# Designing a minibinder for holo-[acyl-carrier-protein] synthase

The target is holo-[acyl-carrier-protein] synthase from Streptococcus uberis.

Target sequence: MIIGHGIDLQEISAVEKAYKRQPRFAQKVLTQKEFDIFEAYKGKRQISYLAGRWSAKEAFAKAMGTGIGNLSFQDIEVLSDEKGKPFINRSPFTGKAWISISHSGDFVQSSVILEEEK

Starting binder sequence: MSELVKKILEKLKKEFPQYTDEEVREQFYKISVEVAKEYPNLTDEEKLKLAKDDAWIYLFIYKKNQ

The two are predicted to dock like this:
């Protein structure tokens, strides 16, 4: 049964400005595994990755119904499989969390669906 | 405590004018407590500067989701 759905839209250029203003932004948003991947990217790809992971975690928080506040970004980890498909590797949700991340121009959008069997 | 705290709060309020003084102060103090717990060996000045940086990040994230 689907128990939650969230979407989030981020402007990549705004994320770049935030990161340049405060580089710790990436460390606060990304888990260590995500941060290692982020550091391996350069230029626009690096910022697009950061924006996508932030968007994904915001969408997750909206799906949980908590929104911004007490949800820790470190408790949500989004990795990619061997084909590059994003998946939620770890989260505070005990059921199945589905995710999709799409990039277009200066924007990235994430969708999260939370599903419980019962 | 102090002139550094006052300068930090003034700067955060200037960058985020949509928040009240109380909202900015509460967020900064909450993060200051967390920084002090996580980094007990930093000097008071180092803790405040790190709290300033982390408060900025939180206020930016909070702004986006209003």
């Amino acid at each position: 049964m689907i128990i939650g759905h969230g979407i989030d839209l981020q402007e990549i250029s705004a994320v770049e400005k935030a990161y340049k203003r405060q580089p710790r932004f990436a460390q606060k948003v990304l888990t260590q595994k995500e941060f290692d991947i982020f550091e391996a990217y350069k230029g626009k790809r690096q910022i697009s990755y950061l924006a996508g992971r932030w968007s994904a975690k915001e969408a997750f928080a909206k799906a949980m119904g908590t929104g911004i506040g007490n949800l820790s970004f470190q408790d949500i980890e989004v990795l990619s499989d061997e084909k590059g498909k994003p998946f939620i590797n770890r989260s505070p949700f005990t059921g199945k969390a589905w995710i999709s991340i799409s990039h277009s121009g200066d924007f990235v959008q994430s969708s999260v669906i939370l599903e419980e069997e019962k | 405590m102090s002139e550094l705290v006052k300068k930090i709060l003034e700067k955060l309020k200037k960058e985020f004018p949509q928040y009240t003084d109380e909202e900015v102060r509460e967020q900064f103090y909450k993060i200051s407590v967390e920084v002090a717990k996580e980094y007990p060996n930093l000097t008071d000045e180092e803790k405040l500067k790190l709290a300033k940086d982390d408060a900025w990040i939180y206020l930016f994230i909070y702004k986006k989701n209003q």

All structures and outcomes are computed rather than measured, with each effect taken from a comparison of predicted interfaces.

## Tyrosine in place of Phe60, arginine in place of Asn65

Tyrosine in place of the binder's Phe60, with arginine in place of Asn65, is predicted to strengthen binding. Both sit in helix 3. Tyr60 lies against the target's Ala18, Phe25 and Trp54, as phenylalanine does. Arg65 stays against target Ile68 and trades a hydrogen bond to target Glu58 for a salt bridge, while binder Lys64 loses contact with target Gln10. Neither swap can be credited alone. This variant becomes the template, the best design so far, on which further swaps are made.

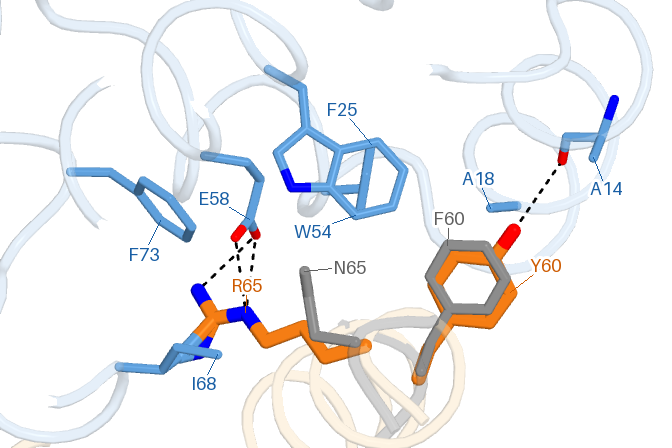
Tyrosine in place of Phe60 and arginine in place of Asn65, with old side chains gray, new ones orange, and target residues including Phe25, Trp54 and Glu58 blue. Dashes in these pictures mark polar contacts in a single prediction; the description keeps to bonds found in a majority of the models.

## Tryptophan in place of Asp54, phenylalanine in place of Arg65

Tryptophan in place of Asp54 and phenylalanine in place of Arg65 are together computed to be highly unfavorable. Helix 3 loses its salt bridges to the target's Arg24, Lys28 and Glu58, and the binder docks differently. The new tryptophan meets target Arg24, Phe25 and Lys28, while Phe65 lands by target Gln10, Glu11 and Ala14. Aromatic contact apparently cannot replace the charge pairs.

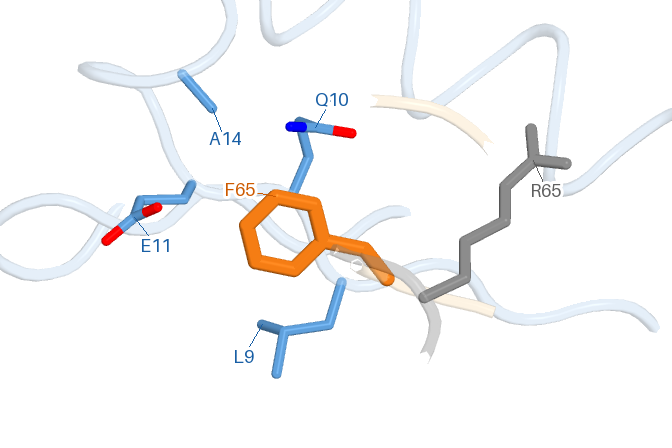
Phenylalanine in place of Arg65 near target Gln10, Glu11 and Ala14, with the old binder overlaid on the new pose.

## Histidine in place of Asp53

Histidine in place of Asp53 is predicted to weaken binding greatly. Both residues reach from helix 3 to the target's Gln22, but only aspartate hydrogen-bonds to it. That bond probably matters, and a negative charge may also suit this arginine-rich stretch of the target.

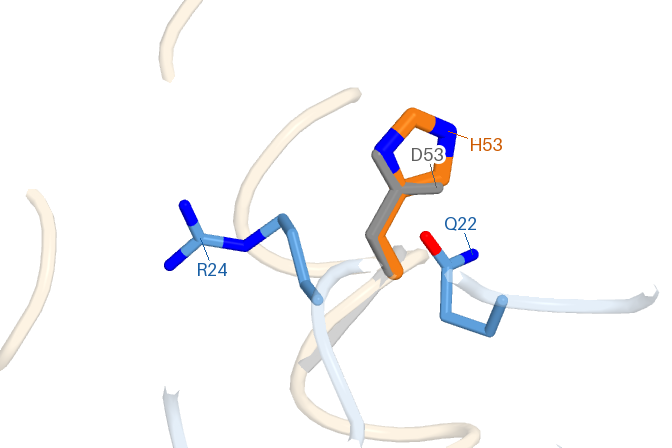
Histidine in place of Asp53, beside target Gln22 and Arg24.

## Aspartate in place of Lys11

Aspartate in place of Lys11, in helix 1, is computed to be favorable. Neither residue holds a steady contact with the target. In the starting design, however, Lys11 lies near the target's Arg21, so reversing the charge plausibly relieves repulsion. Asp11 joins the template.

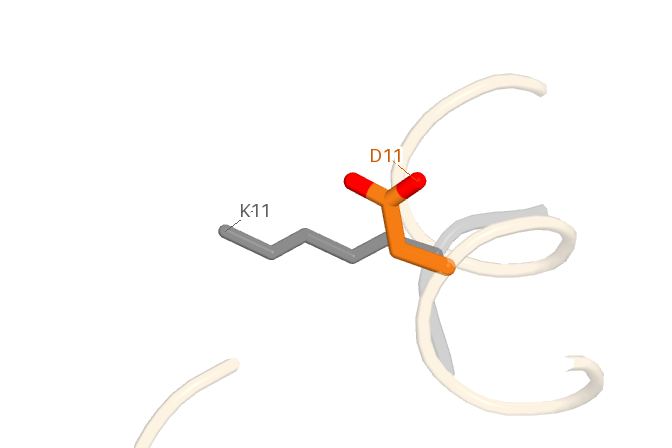
Aspartate in place of Lys11, with no target residue near enough to draw.

## Histidine in place of Asp54

With histidine in place of Asp54, binding is predicted to weaken sharply. Aspartate forms salt bridges to the target's Arg24 and Lys28, which a mostly neutral histidine is unlikely to reproduce. The variant cannot be placed reliably on the target, so its own contacts are unknown.

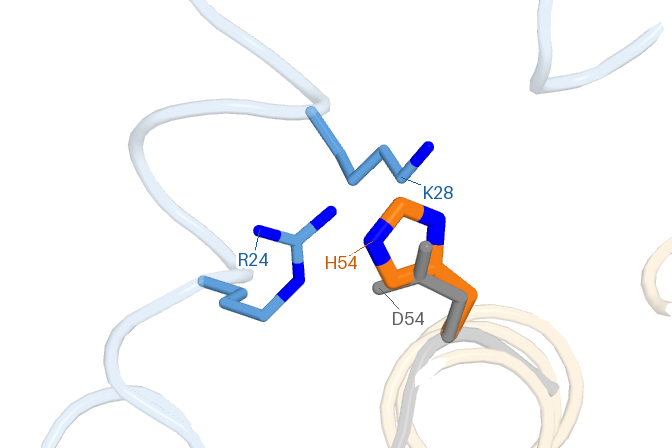
Histidine in place of Asp54, overlaid on the earlier pose beside target Arg24 and Lys28.

## Tyrosine in place of Leu50

Tyrosine in place of Leu50 is computed to be very unfavorable. Leucine, early in helix 3, rests against the target's Arg24, whereas tyrosine only grazes it. A rigid ring may fit along the arginine less well than an aliphatic chain does.

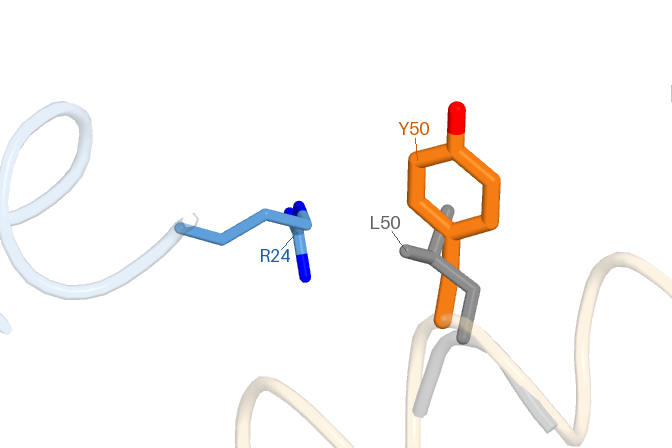
Tyrosine in place of Leu50, next to target Arg24.

## Tryptophan in place of Tyr39, tyrosine in place of Arg65

The variant with tryptophan in place of Tyr39 and tyrosine in place of Arg65 is predicted to bind more weakly. Position 39, in a binder loop, loses a faint contact with target Arg24. Position 65 gives up a salt bridge to target Glu58 and a hydrogen bond to the backbone of target Ile68. Tyr65 instead hydrogen-bonds to the target's Asp8 and Gln10 and touches its Trp54, Glu58 and Lys62. The new contacts apparently fail to compensate, though either swap could be responsible.

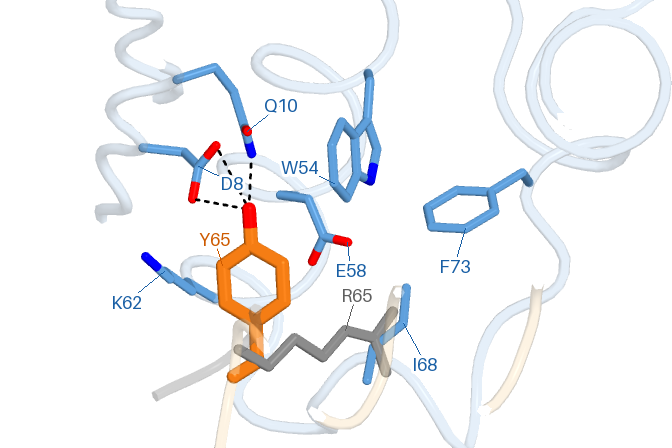
Tyrosine in place of Arg65, among target Asp8, Gln10, Trp54, Glu58 and Lys62.

## Leucine in place of Tyr62, asparagine in place of Arg65

Leucine in place of Tyr62, with asparagine in place of Arg65, is computed to be about neutral. Neither residue at 62 engages the target steadily, and Asn65 holds target Glu58 by a hydrogen bond instead of a salt bridge. A neutral polar partner may therefore suffice, unless the swaps offset each other. Neither is kept.

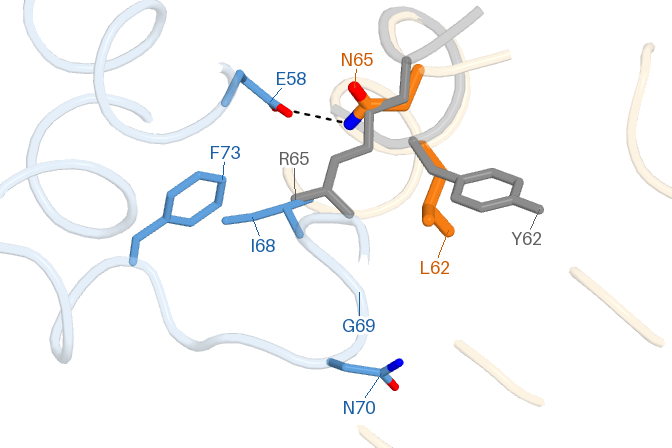
Leucine in place of Tyr62 and asparagine in place of Arg65, near target Glu58, Ile68 and Phe73.

## Aspartate in place of Tyr58

Aspartate in place of Tyr58 leaves predicted binding essentially unchanged. In this template the tyrosine has no lasting target contact, and aspartate merely brushes the target's Lys28 without forming a salt bridge. The template keeps Tyr58.

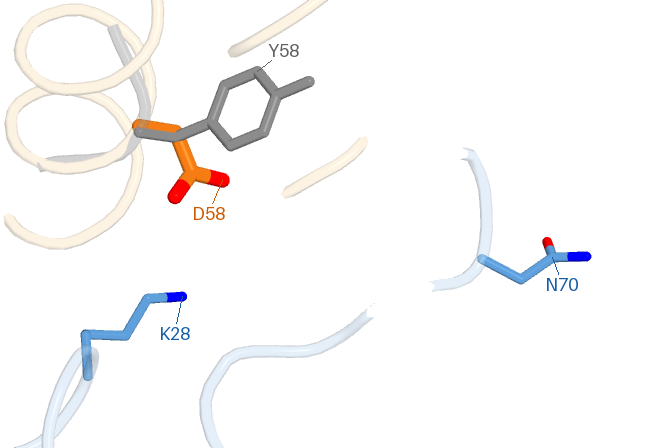
Aspartate in place of Tyr58, with target Lys28 and Asn70.

## Threonine in place of Ile31, valine in place of Ile57

Together, threonine in place of Ile31 and valine in place of Ile57 are predicted to strengthen binding. Position 31, in helix 2, has no stable target contact before or after. Val57 keeps isoleucine's contacts with the target's Gln22, Arg24, Phe25 and Lys28, and binder Tyr58 now reaches target Phe73. The smaller valine may let helix 3 settle more snugly, but its effect is not isolated. Both swaps enter the template.

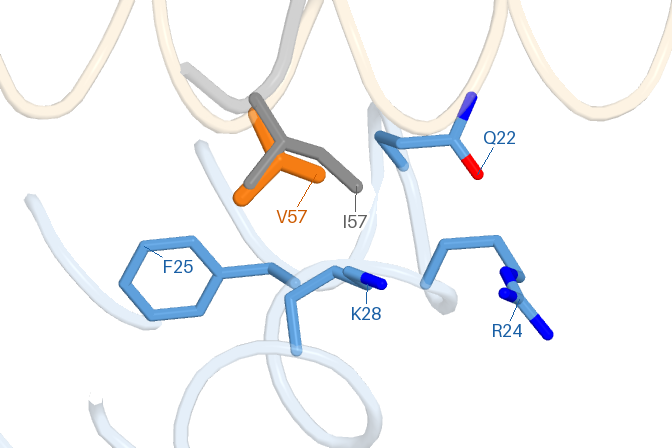
Valine in place of Ile57, among target Gln22, Arg24, Phe25 and Lys28.

## Glycine in place of Tyr60

Glycine in place of Tyr60 is computed to be strongly unfavorable. Tyrosine covers the target's Ala18, Phe25 and Trp54, and without it no dependable binding arrangement emerges. Glycine offers this hydrophobic patch no side chain and may also loosen the helix.

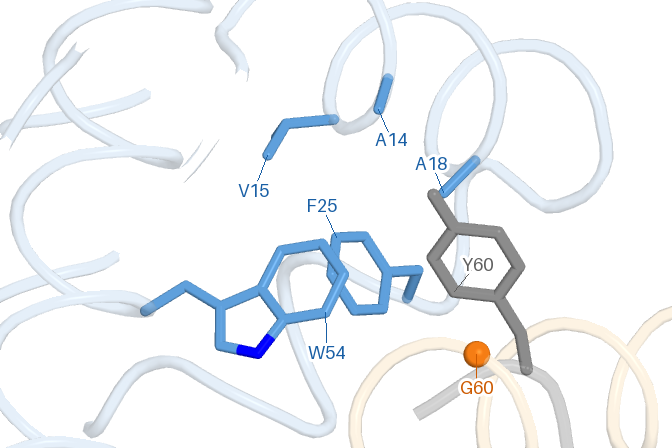
Glycine in place of Tyr60, facing target Ala18, Phe25 and Trp54.

## Phenylalanine in place of Ile61

Phenylalanine in place of Ile61 is predicted to weaken binding greatly. The ring keeps isoleucine's contacts with the target's Phe25, Trp54 and Phe73 and also reaches its Val29, but binder Tyr58 loses target Phe73. The extra bulk may prop the helix away from its preferred fit.

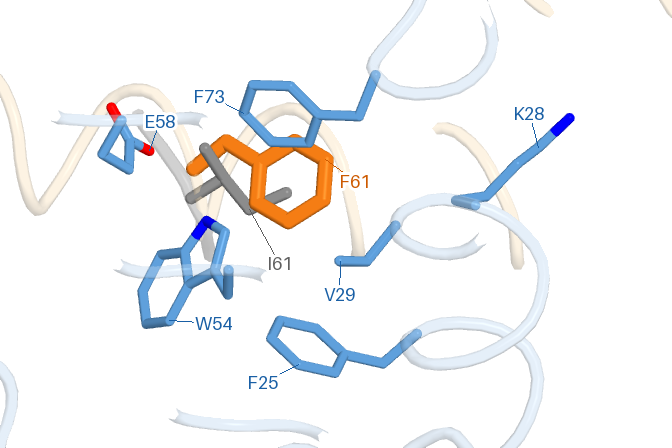
Phenylalanine in place of Ile61, among target Phe25, Val29, Trp54 and Phe73.

## Leucine in place of Asp54 and of Ile61

Leucine in place of both Asp54 and Ile61 is computed to be unfavorable. Leu54 touches the target's Gln22, Phe25 and Lys28 but cannot form aspartate's salt bridges. The binder shifts, and Leu61 exchanges target Phe73 for target Ala14, Val15 and Ala18. Binder Glu38 gains a salt bridge to target Lys28, while binder Glu15 loses its bridge to target Arg21 and binder Trp56 leaves target Ala18 and Gln22. Either swap could drive this rearrangement.

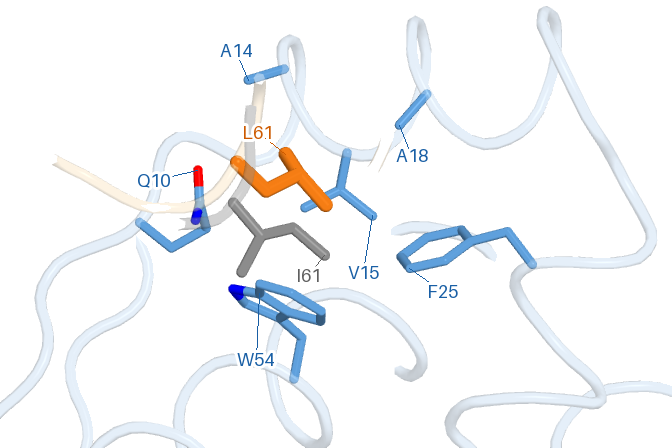
Leucine in place of Ile61 near target Ala14, Ala18, Phe25 and Trp54, with the old binder overlaid on the new pose.

## Methionine in place of Leu50

Methionine in place of Leu50 is computed to make little difference. It lies against the target's Arg24 as leucine does, suggesting that a flexible nonpolar chain of similar size serves as well. Leu50 stays in the template.

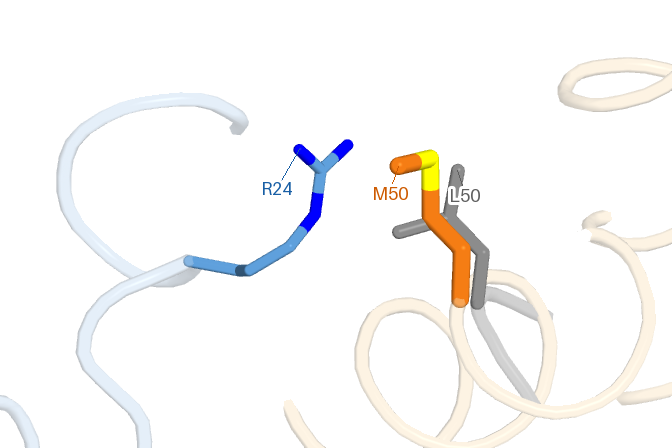
Methionine in place of Leu50, beside target Arg24.

## Tryptophan in place of Leu50

Tryptophan in place of Leu50 is predicted to weaken binding. Both residues lean on the target's Arg24, so the contacts do not explain the loss. Taken with tyrosine and methionine, the result suggests that bulky rings suit this position poorly.

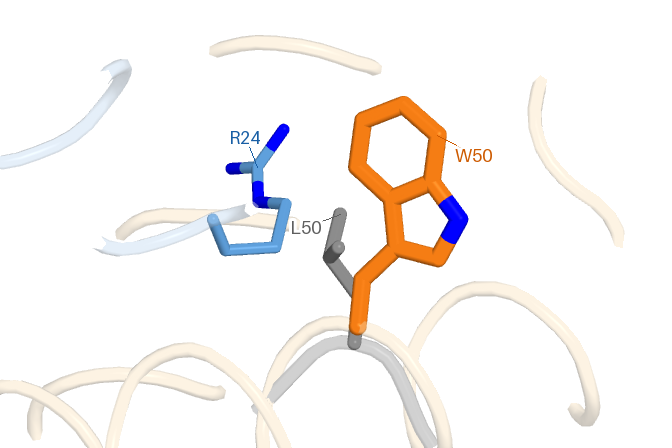
Tryptophan in place of Leu50, beside target Arg24.

## Asparagine in place of Tyr39, tryptophan in place of Leu50

Combining asparagine in place of Tyr39 with tryptophan in place of Leu50 is computed to be unfavorable. Target Arg24 stays in contact with position 50 and now also rests against binder Asp54, but loses binder Val57 and its light touch with position 39. Binder Tyr58 also parts from target Phe73. Trp50 alone is predicted to weaken binding, so the role of Asn39 is unclear.

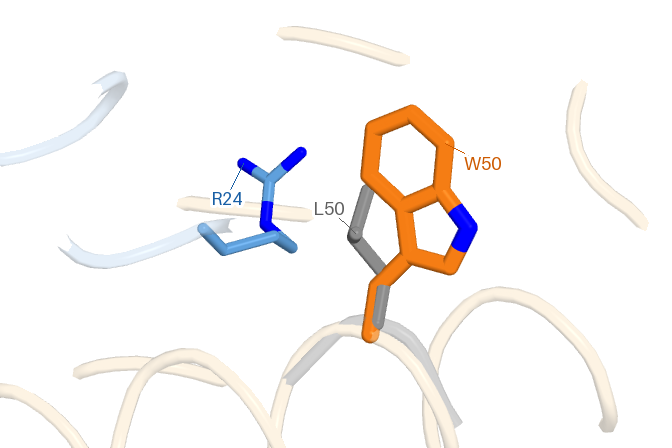
Tryptophan in place of Leu50 in the paired variant, with target Arg24.

## Tryptophan in place of Asp54

On its own, tryptophan in place of Asp54 is predicted to weaken binding severely. The ring spreads over the target's Gln22, Arg24, Phe25 and Lys28, but aspartate's salt bridges vanish and the binder slides. Binder Leu50 leaves target Arg24, while target Gln22 loses its hydrogen bond to binder Asp53 and its contact with binder Trp56. A new salt bridge from binder Glu38 to target Lys28, and new contacts from binder Tyr60 to target Ala14 and Lys17, apparently cannot make up for this.

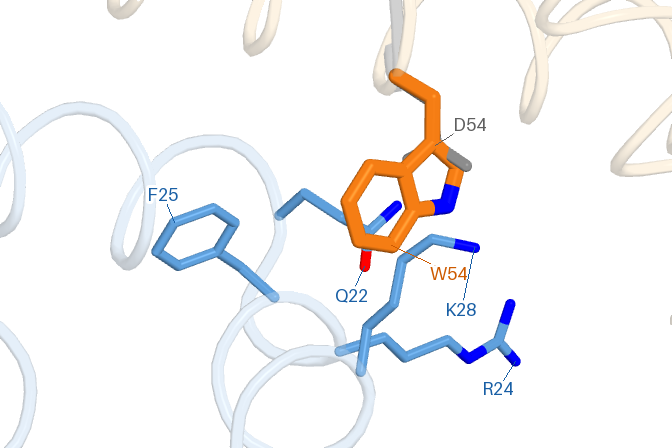
Tryptophan in place of Asp54 near target Gln22, Arg24, Phe25 and Lys28, with the old binder overlaid on the new pose.

## Tryptophan in place of Ile61, glutamine in place of Arg65

Tryptophan in place of Ile61, with glutamine in place of Arg65, is computed to be highly unfavorable. Trp61 keeps the target's Trp54 and Phe73 but leaves its Phe25 for Glu58 and Leu71. Gln65 only skims target Glu58 and Ala61, without arginine's salt bridge. The binder moves, drawing its Val57 off target Gln22 and Arg24. Crowding at 61 would agree with the phenylalanine result, though Gln65 may contribute.

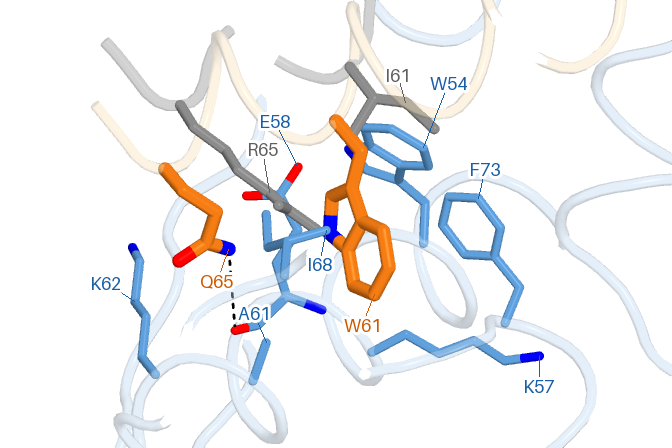
Tryptophan in place of Ile61 and glutamine in place of Arg65, near target Trp54, Glu58, Ala61 and Phe73.

## Histidine in place of Tyr60, glutamate in place of Lys64

With histidine in place of Tyr60 and glutamate in place of Lys64, binding is predicted to weaken. His60 retains the target's Ala18 but loses its Phe25 and Trp54, whereas Glu64 touches target Trp54 as lysine does. Poorer coverage of the hydrophobic patch is a likely cause, although the charge reversal cannot be ruled out.

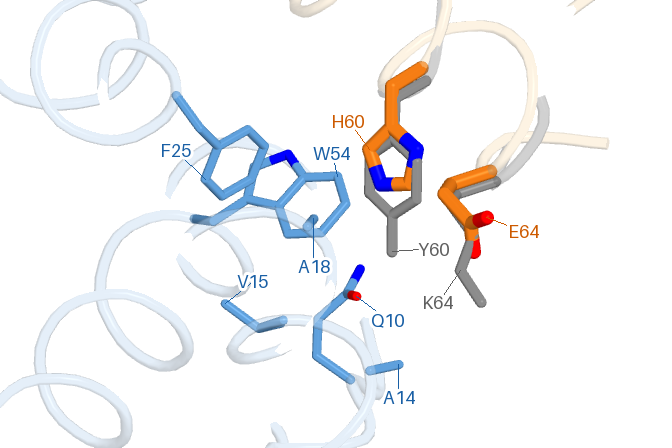
Histidine in place of Tyr60 and glutamate in place of Lys64, near target Ala18, Phe25 and Trp54.

## The final design

The best design overall carries Asp11, Thr31, Val57, Tyr60 and Arg65, and is predicted to bind far more strongly than the starting binder, with a confidently modelled interface.

Final binder sequence: MSELVKKILEDLKKEFPQYTDEEVREQFYKTSVEVAKEYPNLTDEEKLKLAKDDAWVYLYIYKKRQ

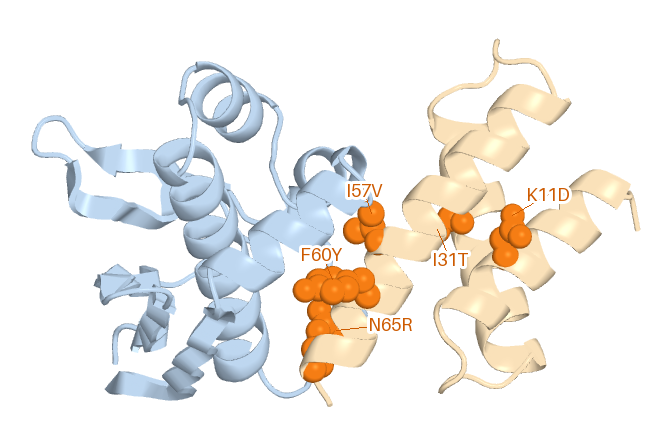
The final complex, with the target pale blue, the binder pale orange, and side chains that differ from the start as orange spheres.

## What this target wants from a binder

The predictions favor an interface carried by helix 3, with acidic residues facing the target's basic stretch. Binder Asp54 pairs with target Arg24 and Lys28, and binder Asp53 hydrogen-bonds to target Gln22. Every variant replacing either is computed to be unfavorable. In helix 1, Glu15 pairs with target Arg21, and aspartate is favored over lysine at position 11.

For nonpolar contacts, the predictions favor fit over bulk: leucine or methionine at 50, valine at 57 (tested only alongside Thr31), and isoleucine at 61 against target Phe25, Trp54 and Phe73. Position 60 suits a large aromatic residue such as tyrosine over target Ala18, Phe25 and Trp54. Binder Trp56, never varied, covers target Ala18, Arg21 and Gln22. At 65, the predictions favor a polar partner for target Glu58, either arginine or possibly asparagine.

The changes to avoid, by these predictions, are removing the aspartates at 53 and 54, putting aromatic rings at 50 or 61, and shrinking the side chain at 60.